# Side-chain swaps in a minibinder against a BRO1 domain-containing protein

The starting design is a 65-residue, three-helix minibinder modelled against a BRO1 domain-containing protein from Cylindrotheca closterium. Every structure and outcome here is a computational prediction, and none comes from an assay.

Target sequence: MREKFFVYQSALVLQEAPSFVGAEHRVQSMNMYCAGILFNTAILHHQKSIKTGISASMHRAEQLYQTSLQIIVGLPRSNDTVTLIALAATNNLAQIEFENGLVVQASERLRFLVHLLCSLENTAGRVFAVDEFYGVLSNTLLANGVSLSPAA

Starting binder: DDDDDDDDDEEEEEFFEKMYDYLQELAEENKNGDFDDFLDDDESERDLEAVVDAVMEYLKKLYGV

The two are predicted to dock like this:
Amino acid sequence: MREKFFVYQSALVLQEAPSFVGAEHRVQSMNMYCAGILFNTAILHHQKSIKTGISASMHRAEQLYQTSLQIIVGLPRSNDTVTLIALAATNNLAQIEFENGLVVQASERLRFLVHLLCSLENTAGRVFAVDEFYGVLSNTLLANGVSLSPAA
Amino acid sequence: DDDDDDDDDEEEEEFFEKMYDYLQELAEENKNGDFDDFLDDDESERDLEAVVDAVMEYLKKLYGV
Repeated sequence: MREKFFVYQSALVLQEAPSFVGAEHRVQSMNMYCAGILFNTAILHHQKSIKTGISASMHRAEQLYQTSLQIIVGLPRSNDTVTLIALAATNNLAQIEFENGLVVQASERLRFLVHLLCSLENTAGRVFAVDEFYGVLSNTLLANGVSLSPAA
Repeated sequence: DDDDDDDDDEEEEEFFEKMYDYLQELAEENKNGDFDDFLDDDESERDLEAVVDAVMEYLKKLYGV
């Protein structure tokens, strides 16, 4: 059952030490770290919720993904870390909303994910391993199959 | 009457270093396959929650709330 909906599970790794040049660069770097911390924490709670079934862990993951996405709105999409968080957190929020029966929200989230993938196709191929990319892509097909799943 | 002096920069640099170090810690746990166990330890969970709280306080300060 859980294999039907791919969950992104790799912790974010920053490849470069922070840059403290200029006040604007400092704020952008800090916000990147904050978004990364919240994203990695969300992944931990999400993994815990999958393994244990604890709803509080799933809710915590949801909150943290949402906050991380809010932070990166103001950050440049040319940054691979920003792209990774945008795609992976959006994917995982859709999975959480789907698991909670929030079909309209999950469908809207998945349609937004399709938009991101189309806009960021080359970058998505760079930031995701092949299995991760196809996992995220397969989830977007569930938005088109919302009318298919009830027939089981 | 100086309000945003070097003292604020020093606190931000300490916050930067803490966040960077914590990201590296989480990445190392994932690399070693220890992610599942990270939240089983009450001290690790408490420390992580404290970091999350610090992030939320920074965001409130940044937006002037």

The binder's first helix runs along the target's Met30, Tyr33 and Ile37 toward a loop containing Ala11 and Val13. Binder Phe35, Phe38 and Leu39 gather around target Leu44, while the third helix covers target Cys34, Leu38, Thr41 and Ile71. Salt bridges join binder Asp9 and Glu13 to target Arg26, and binder Glu49 to target Arg60.

All swaps are in the binder. Each mutant is made from, and compared with, the best design so far, called the template.

## F38R + L62Q

This pair is predicted to be neutral, so the starting design remains the template. Arg38 rests against target Leu44 as phenylalanine does, perhaps because its long aliphatic stem can stand in for the ring. Gln62, like the leucine it replaces, only grazes target Val27 and Asn31.

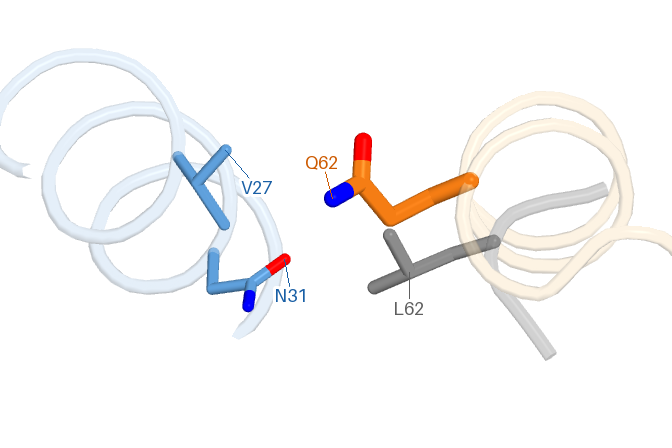
L62Q beside target Val27 and Asn31, with the old side chain in gray, the new one in orange and target residues in blue. Here and below, any dashes link polar atoms that lie close in one sampled model; the discussion ignores those that don't recur across predictions.

## F16N + A27G + F35Y

Predicted binding is stronger, and this mutant becomes the template. Tyr35 keeps phenylalanine's contacts with target Leu44 and Gln47, adds Ile43, and hydrogen-bonds to the backbone of Gln9. Asn16 stays against target Met30 and Tyr33 while gaining a hydrogen bond to the Arg26 backbone. Gly27 gives up alanine's packing against target Val13. The new hydrogen bonds are a plausible source of the gain, though no swap is tested alone.

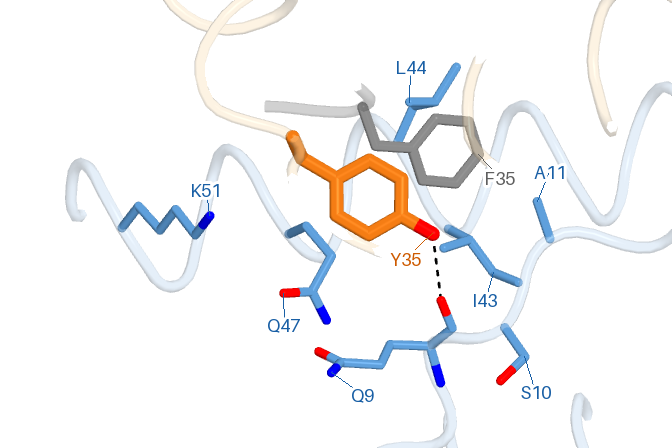
F35Y among target Gln9, Ala11, Ile43, Leu44 and Gln47.

## L26V + V65I

The mutant is predicted to bind more weakly and is set aside. Val26 keeps leucine's contact with target Asn40 and adds Leu44, while position 65 has no lasting target contact either way. Binder Tyr35, however, loses its hold on target Gln9 and Ile43. Valine is less suited to a helix than leucine and may disturb the local fit.

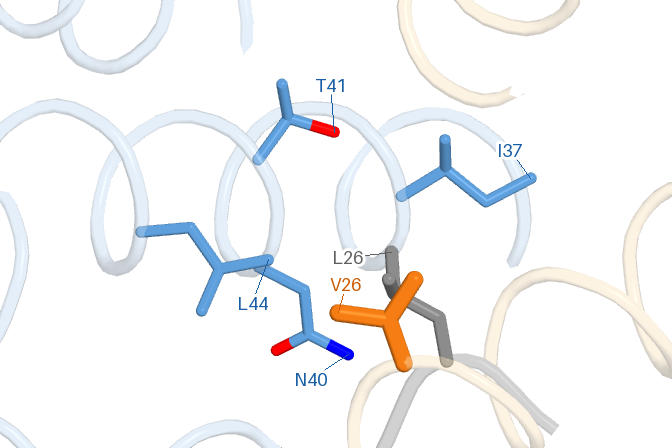
L26V near target Ile37, Asn40, Thr41 and Leu44.

## D9L + F38P

These swaps are predicted to be severely damaging, and the template stands. Leu9 cannot form aspartate's salt bridge with target Arg26. In this template Phe38 spans target Leu44, His45 and Lys48, but Pro38 reaches only Leu44. Proline also lacks the backbone NH used in helical hydrogen bonding, which may explain why nearby binder Tyr35 loses much of its grip.

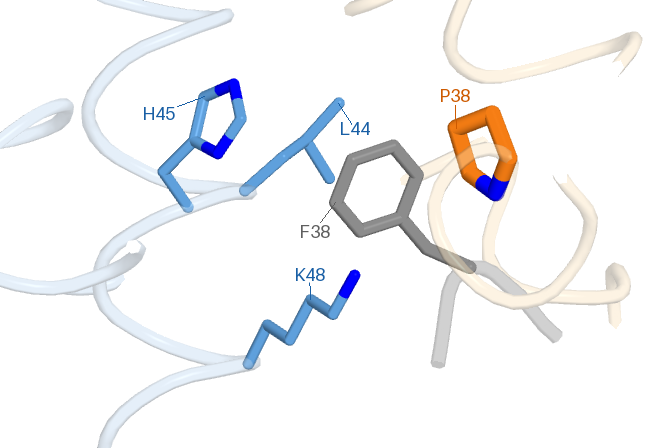
F38P facing target Leu44, His45 and Lys48.

## Q24I + E29F + Y63A

This combination is expected to be a much weaker binder and is dropped. Ile24 still lies against target Leu14 but lacks glutamine's hydrogen bond to its backbone. Position 29 makes no persistent target contact as glutamate or phenylalanine, and Ala63 loses tyrosine's light touch on target Asn31. These modest changes do not readily explain so large a loss.

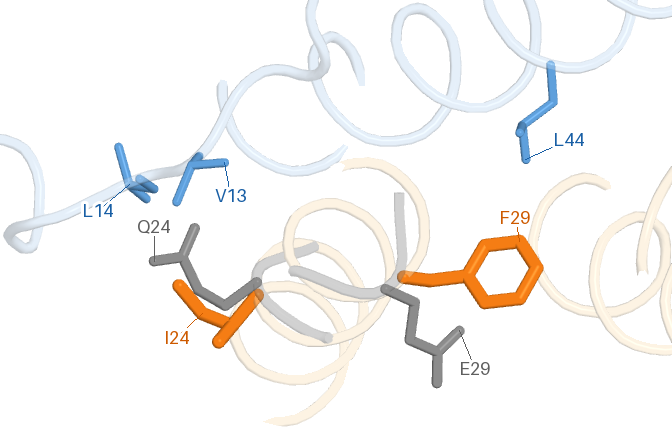
Q24I and E29F, shown with target Val13, Leu14 and Leu44.

## Y20I + V55A

Predicted binding is far weaker, so neither swap is kept. Tyr20 bridges target Leu14 and Tyr33, whereas Ile20 meets only Tyr33. Val55 sits among target Cys34, Ile37 and Leu38, and alanine retains only Cys34. Both swaps shrink side chains on hydrophobic surface, probably leaving it underpacked.

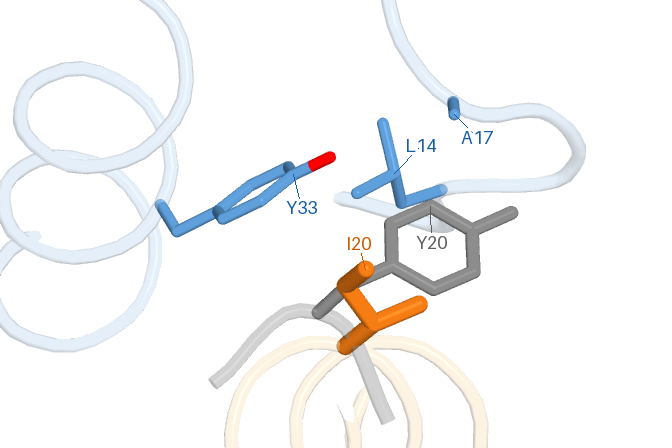
Y20I beside target Leu14, Ala17 and Tyr33.

## L48H + L59V

The pair is predicted to be deleterious, leaving the template unchanged. His48 keeps leucine's contact with target Thr41 and adds a hydrogen bond to it, and Val59 touches target Thr67 as well as Ile71. Elsewhere, binder Tyr35 loses target Gln9 and Ile43. The local gains may not repay the cost of burying a polar ring or shortening a leucine.

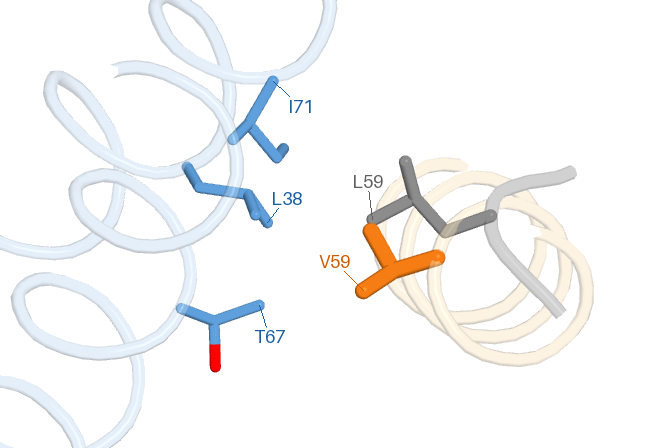
L59V near target Leu38, Thr67 and Ile71.

## E12R + Y22E

This mutant is predicted to bind far more weakly and is discarded. It has no reliable modelled position on the target, so only the original contacts can be read. Glu12 forms a salt bridge with target Arg26, which an arginine would likely repel. Tyr22 covers target Ile37, a hydrophobic neighbor poorly suited to glutamate.

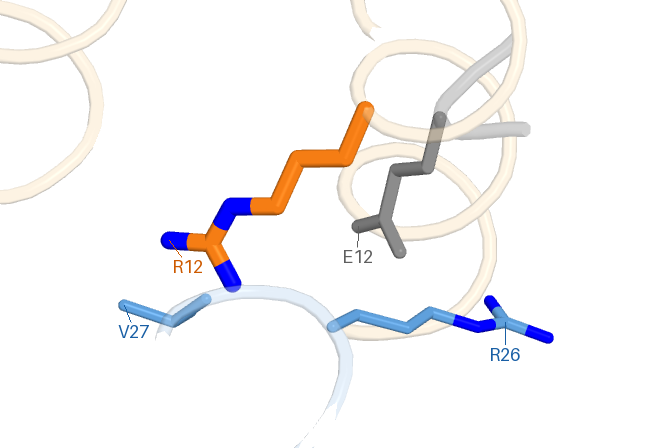
E12R near target Arg26 and Val27, with the mutant overlaid on the template's pose.

## Q24I + V65I

Together these swaps are predicted to be beneficial, and both enter the template. Ile24 trades glutamine's backbone hydrogen bond for purely nonpolar contact with target Leu14, while Ile65 has no stable target partner. Binder Leu23 gains target Leu12, and Tyr35 adds a hydrogen bond to the target's Ala11 backbone, suggesting a closer fit along that loop. The earlier loss with Q24I therefore probably involves E29F or Y63A.

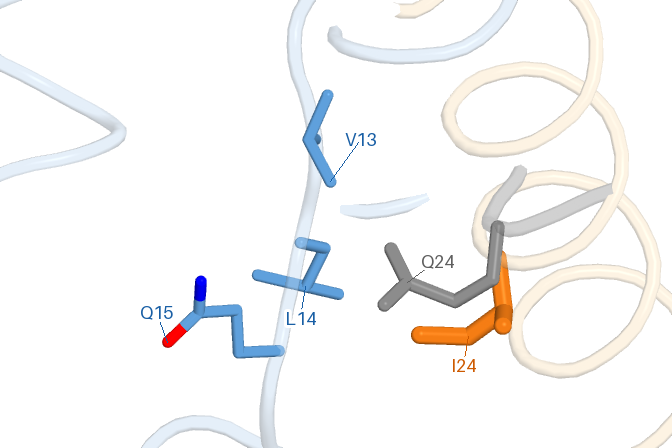
Q24I alongside target Val13, Leu14 and Gln15.

## E12D + I24T

A weaker binder is expected here, and the template is retained. Thr24 loses isoleucine's contact with target Leu14. Glu12 only brushes target Arg26 and Met30 in this template, and the shorter aspartate brushes Met30 alone. Uncovering Leu14 seems the likelier cause, although the swaps are not separated.

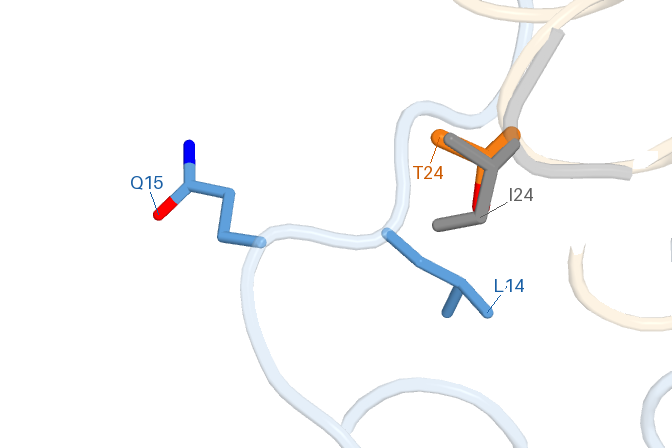
I24T next to target Leu14 and Gln15.

## E28F + D36W

These swaps are predicted to be strongly deleterious and go no further. The mutant cannot be placed on the target with confidence. In the template, Glu28 just reaches target Val13 and Asp36 just reaches target Lys51, so lost contacts explain little. Large aromatics might crowd these edges, and removing Asp36 takes a negative charge away from the lysine.

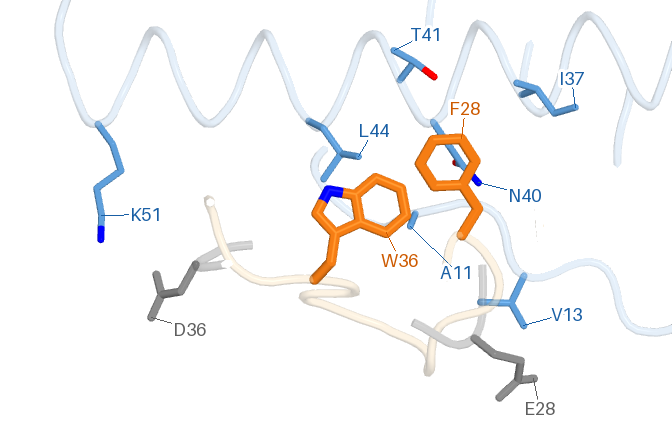
D36W and E28F with target residues including Val13, Leu44 and Lys51, the mutant overlaid on the template's pose.

## F38A + Y63T

Predicted binding falls sharply, so the template stays. Ala38 keeps target Leu44 but, like proline, misses His45 and Lys48. Thr63 loses tyrosine's slight contact with target Asn31, and binder Tyr35 exchanges its hydrogen bonds to the target loop for one to the Asn40 backbone. Position 38 seems to need length, though losing Tyr63 may also matter.

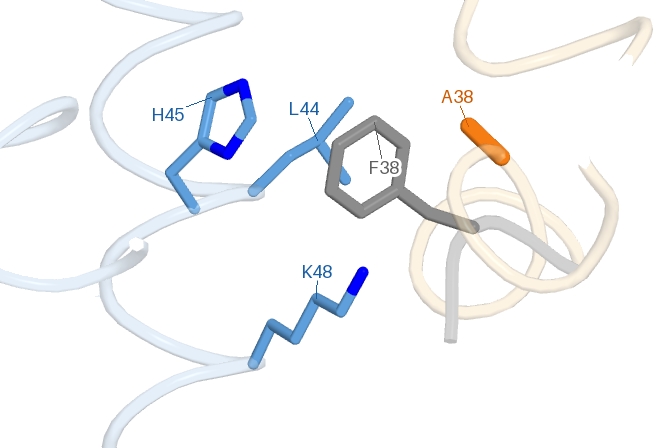
F38A opposite target Leu44, His45 and Lys48.

## L39I + L62Y

This pair is predicted to be advantageous and becomes the template. Ile39 lies against target Lys48 and Lys51 just as leucine does, and Tyr62 only skims target Asn31. Neighboring binder Tyr63 gains contact with target Ile71, which could reflect better seating of the third helix. The swapped residues' own contacts do not explain the gain.

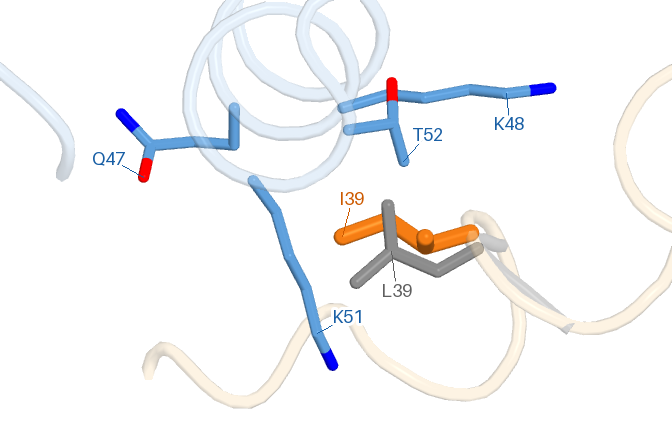
L39I near target Gln47, Lys48, Lys51 and Thr52.

## Y35A + V55A

The mutant is expected to be a far weaker binder and is not adopted. Ala35 keeps only target Gln47, losing tyrosine's packing against Ile43 and Leu44 and its hydrogen bonds to the Gln9 and Ala11 backbone. Ala55 again lets go of target Ile37 and Leu38. Two well-connected sites are stripped at once, and either could account for much of the loss.

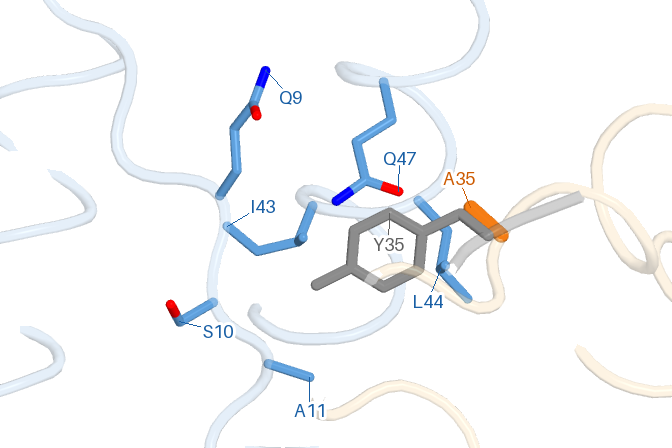
Y35A among target Gln9, Ala11, Ile43, Leu44 and Gln47.

## N30L + A54V

Both swaps together are predicted to be tolerated, with no clear gain, so the template carries on. Leu30 nestles against target Ala11, Asn40 and Leu44, where asparagine makes only glancing contact. Position 54 has no consistent target contact before or after. Binder Phe38 loses target Lys48, which may offset the added packing.

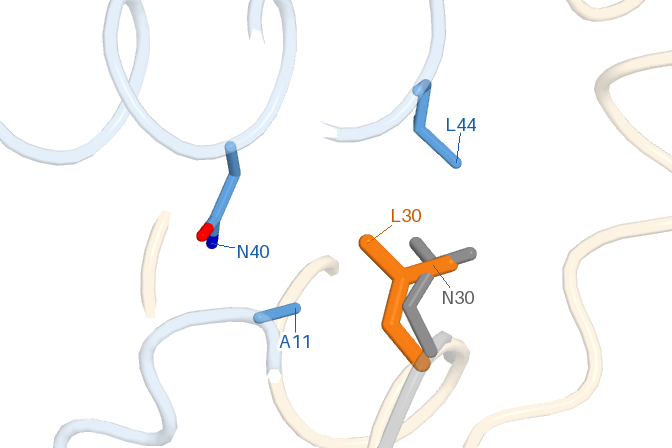
N30L beside target Ala11, Asn40 and Leu44.

## L23S + L26V

Predicted binding is much weaker, and the pair is left behind. Leu23 fills a site formed by target Leu12, Leu14, Tyr33, Gly36 and Ile37, of which the small, polar serine touches only Leu14. Val26 again meets target Asn40 and Leu44. The loss is larger than in the earlier L26V mutant, which points toward the emptied site, though the templates and accompanying swaps differ.

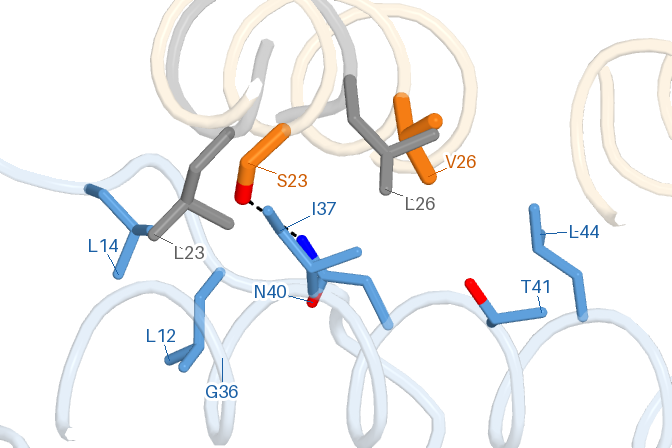
L23S and L26V with target Leu12, Leu14, Gly36, Ile37, Asn40 and Leu44.

## Y20I + L23S + L48I

These swaps are predicted to be highly damaging, and none is kept. Ile20 holds target Tyr33 but loses Leu14 and Ala17, while Ser23 loses target Leu12 and Gly36. Ile48 meets target Thr41 as leucine does. Binder Asn16 and Met19 also lose target Tyr33, and Ile24 loses Leu14, suggesting that the large side chains at 20 and 23 help seat the whole first helix.

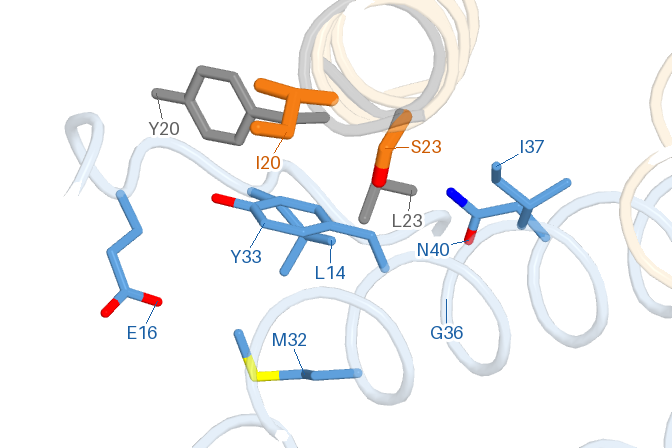
L23S and Y20I with target residues including Leu14, Tyr33, Gly36 and Ile37.

## The resulting design

The best design carries F16N + Q24I + A27G + F35Y + L39I + L62Y + V65I. It is predicted to bind far more tightly than the starting design, with a confidently modelled interface.

Final binder: DDDDDDDDDEEEEEFNEKMYDYLIELGEENKNGDYDDFIDDDESERDLEAVVDAVMEYLKKYYGI

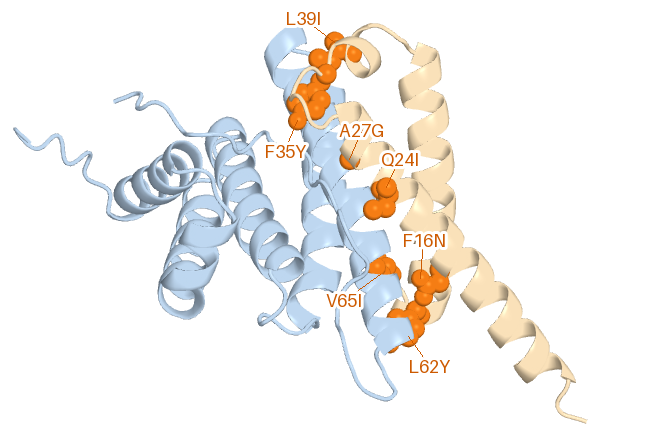
The whole final complex, with the target in pale blue, the binder in pale orange and side chains that differ from the start as orange spheres.

## What the target wants

Because the swaps come in groups, preferences at single positions are inferences. The predictions favor bulky, largely nonpolar side chains between the target's Leu12 to Ala17 loop and its Tyr33 and Ile37. Binder Tyr20 and Leu23 fill this region, supported by Met19, Tyr22, Ile24 and Leu26. Around target Leu44, they favor tyrosine at binder position 35, which both packs and hydrogen-bonds to the loop backbone, and a long side chain such as phenylalanine at 38.

On the binder's third helix, the favored design has Leu48, Val52, Val55, Met56 and Leu59 covering target Thr41, Leu38, Cys34 and Ile71, with Tyr63 reaching Asn31 and Ile71. Acidic residues suit the basic rim: binder Glu13, Asp36, Glu45 and Glu49 pair with target Arg26, Lys51, Lys48 and Arg60, respectively.

The predictions disfavor mutants that shrink binder positions 20, 23, 35, 38, 55 or 63, put proline in the second helix, place positive charge near target Arg26 or glutamate against target Ile37, or add large aromatics at binder 28 and 36. Extra contacts alone do not ensure stronger predicted binding, and the improved designs all keep the central hydrophobic packing while changing the residues around it.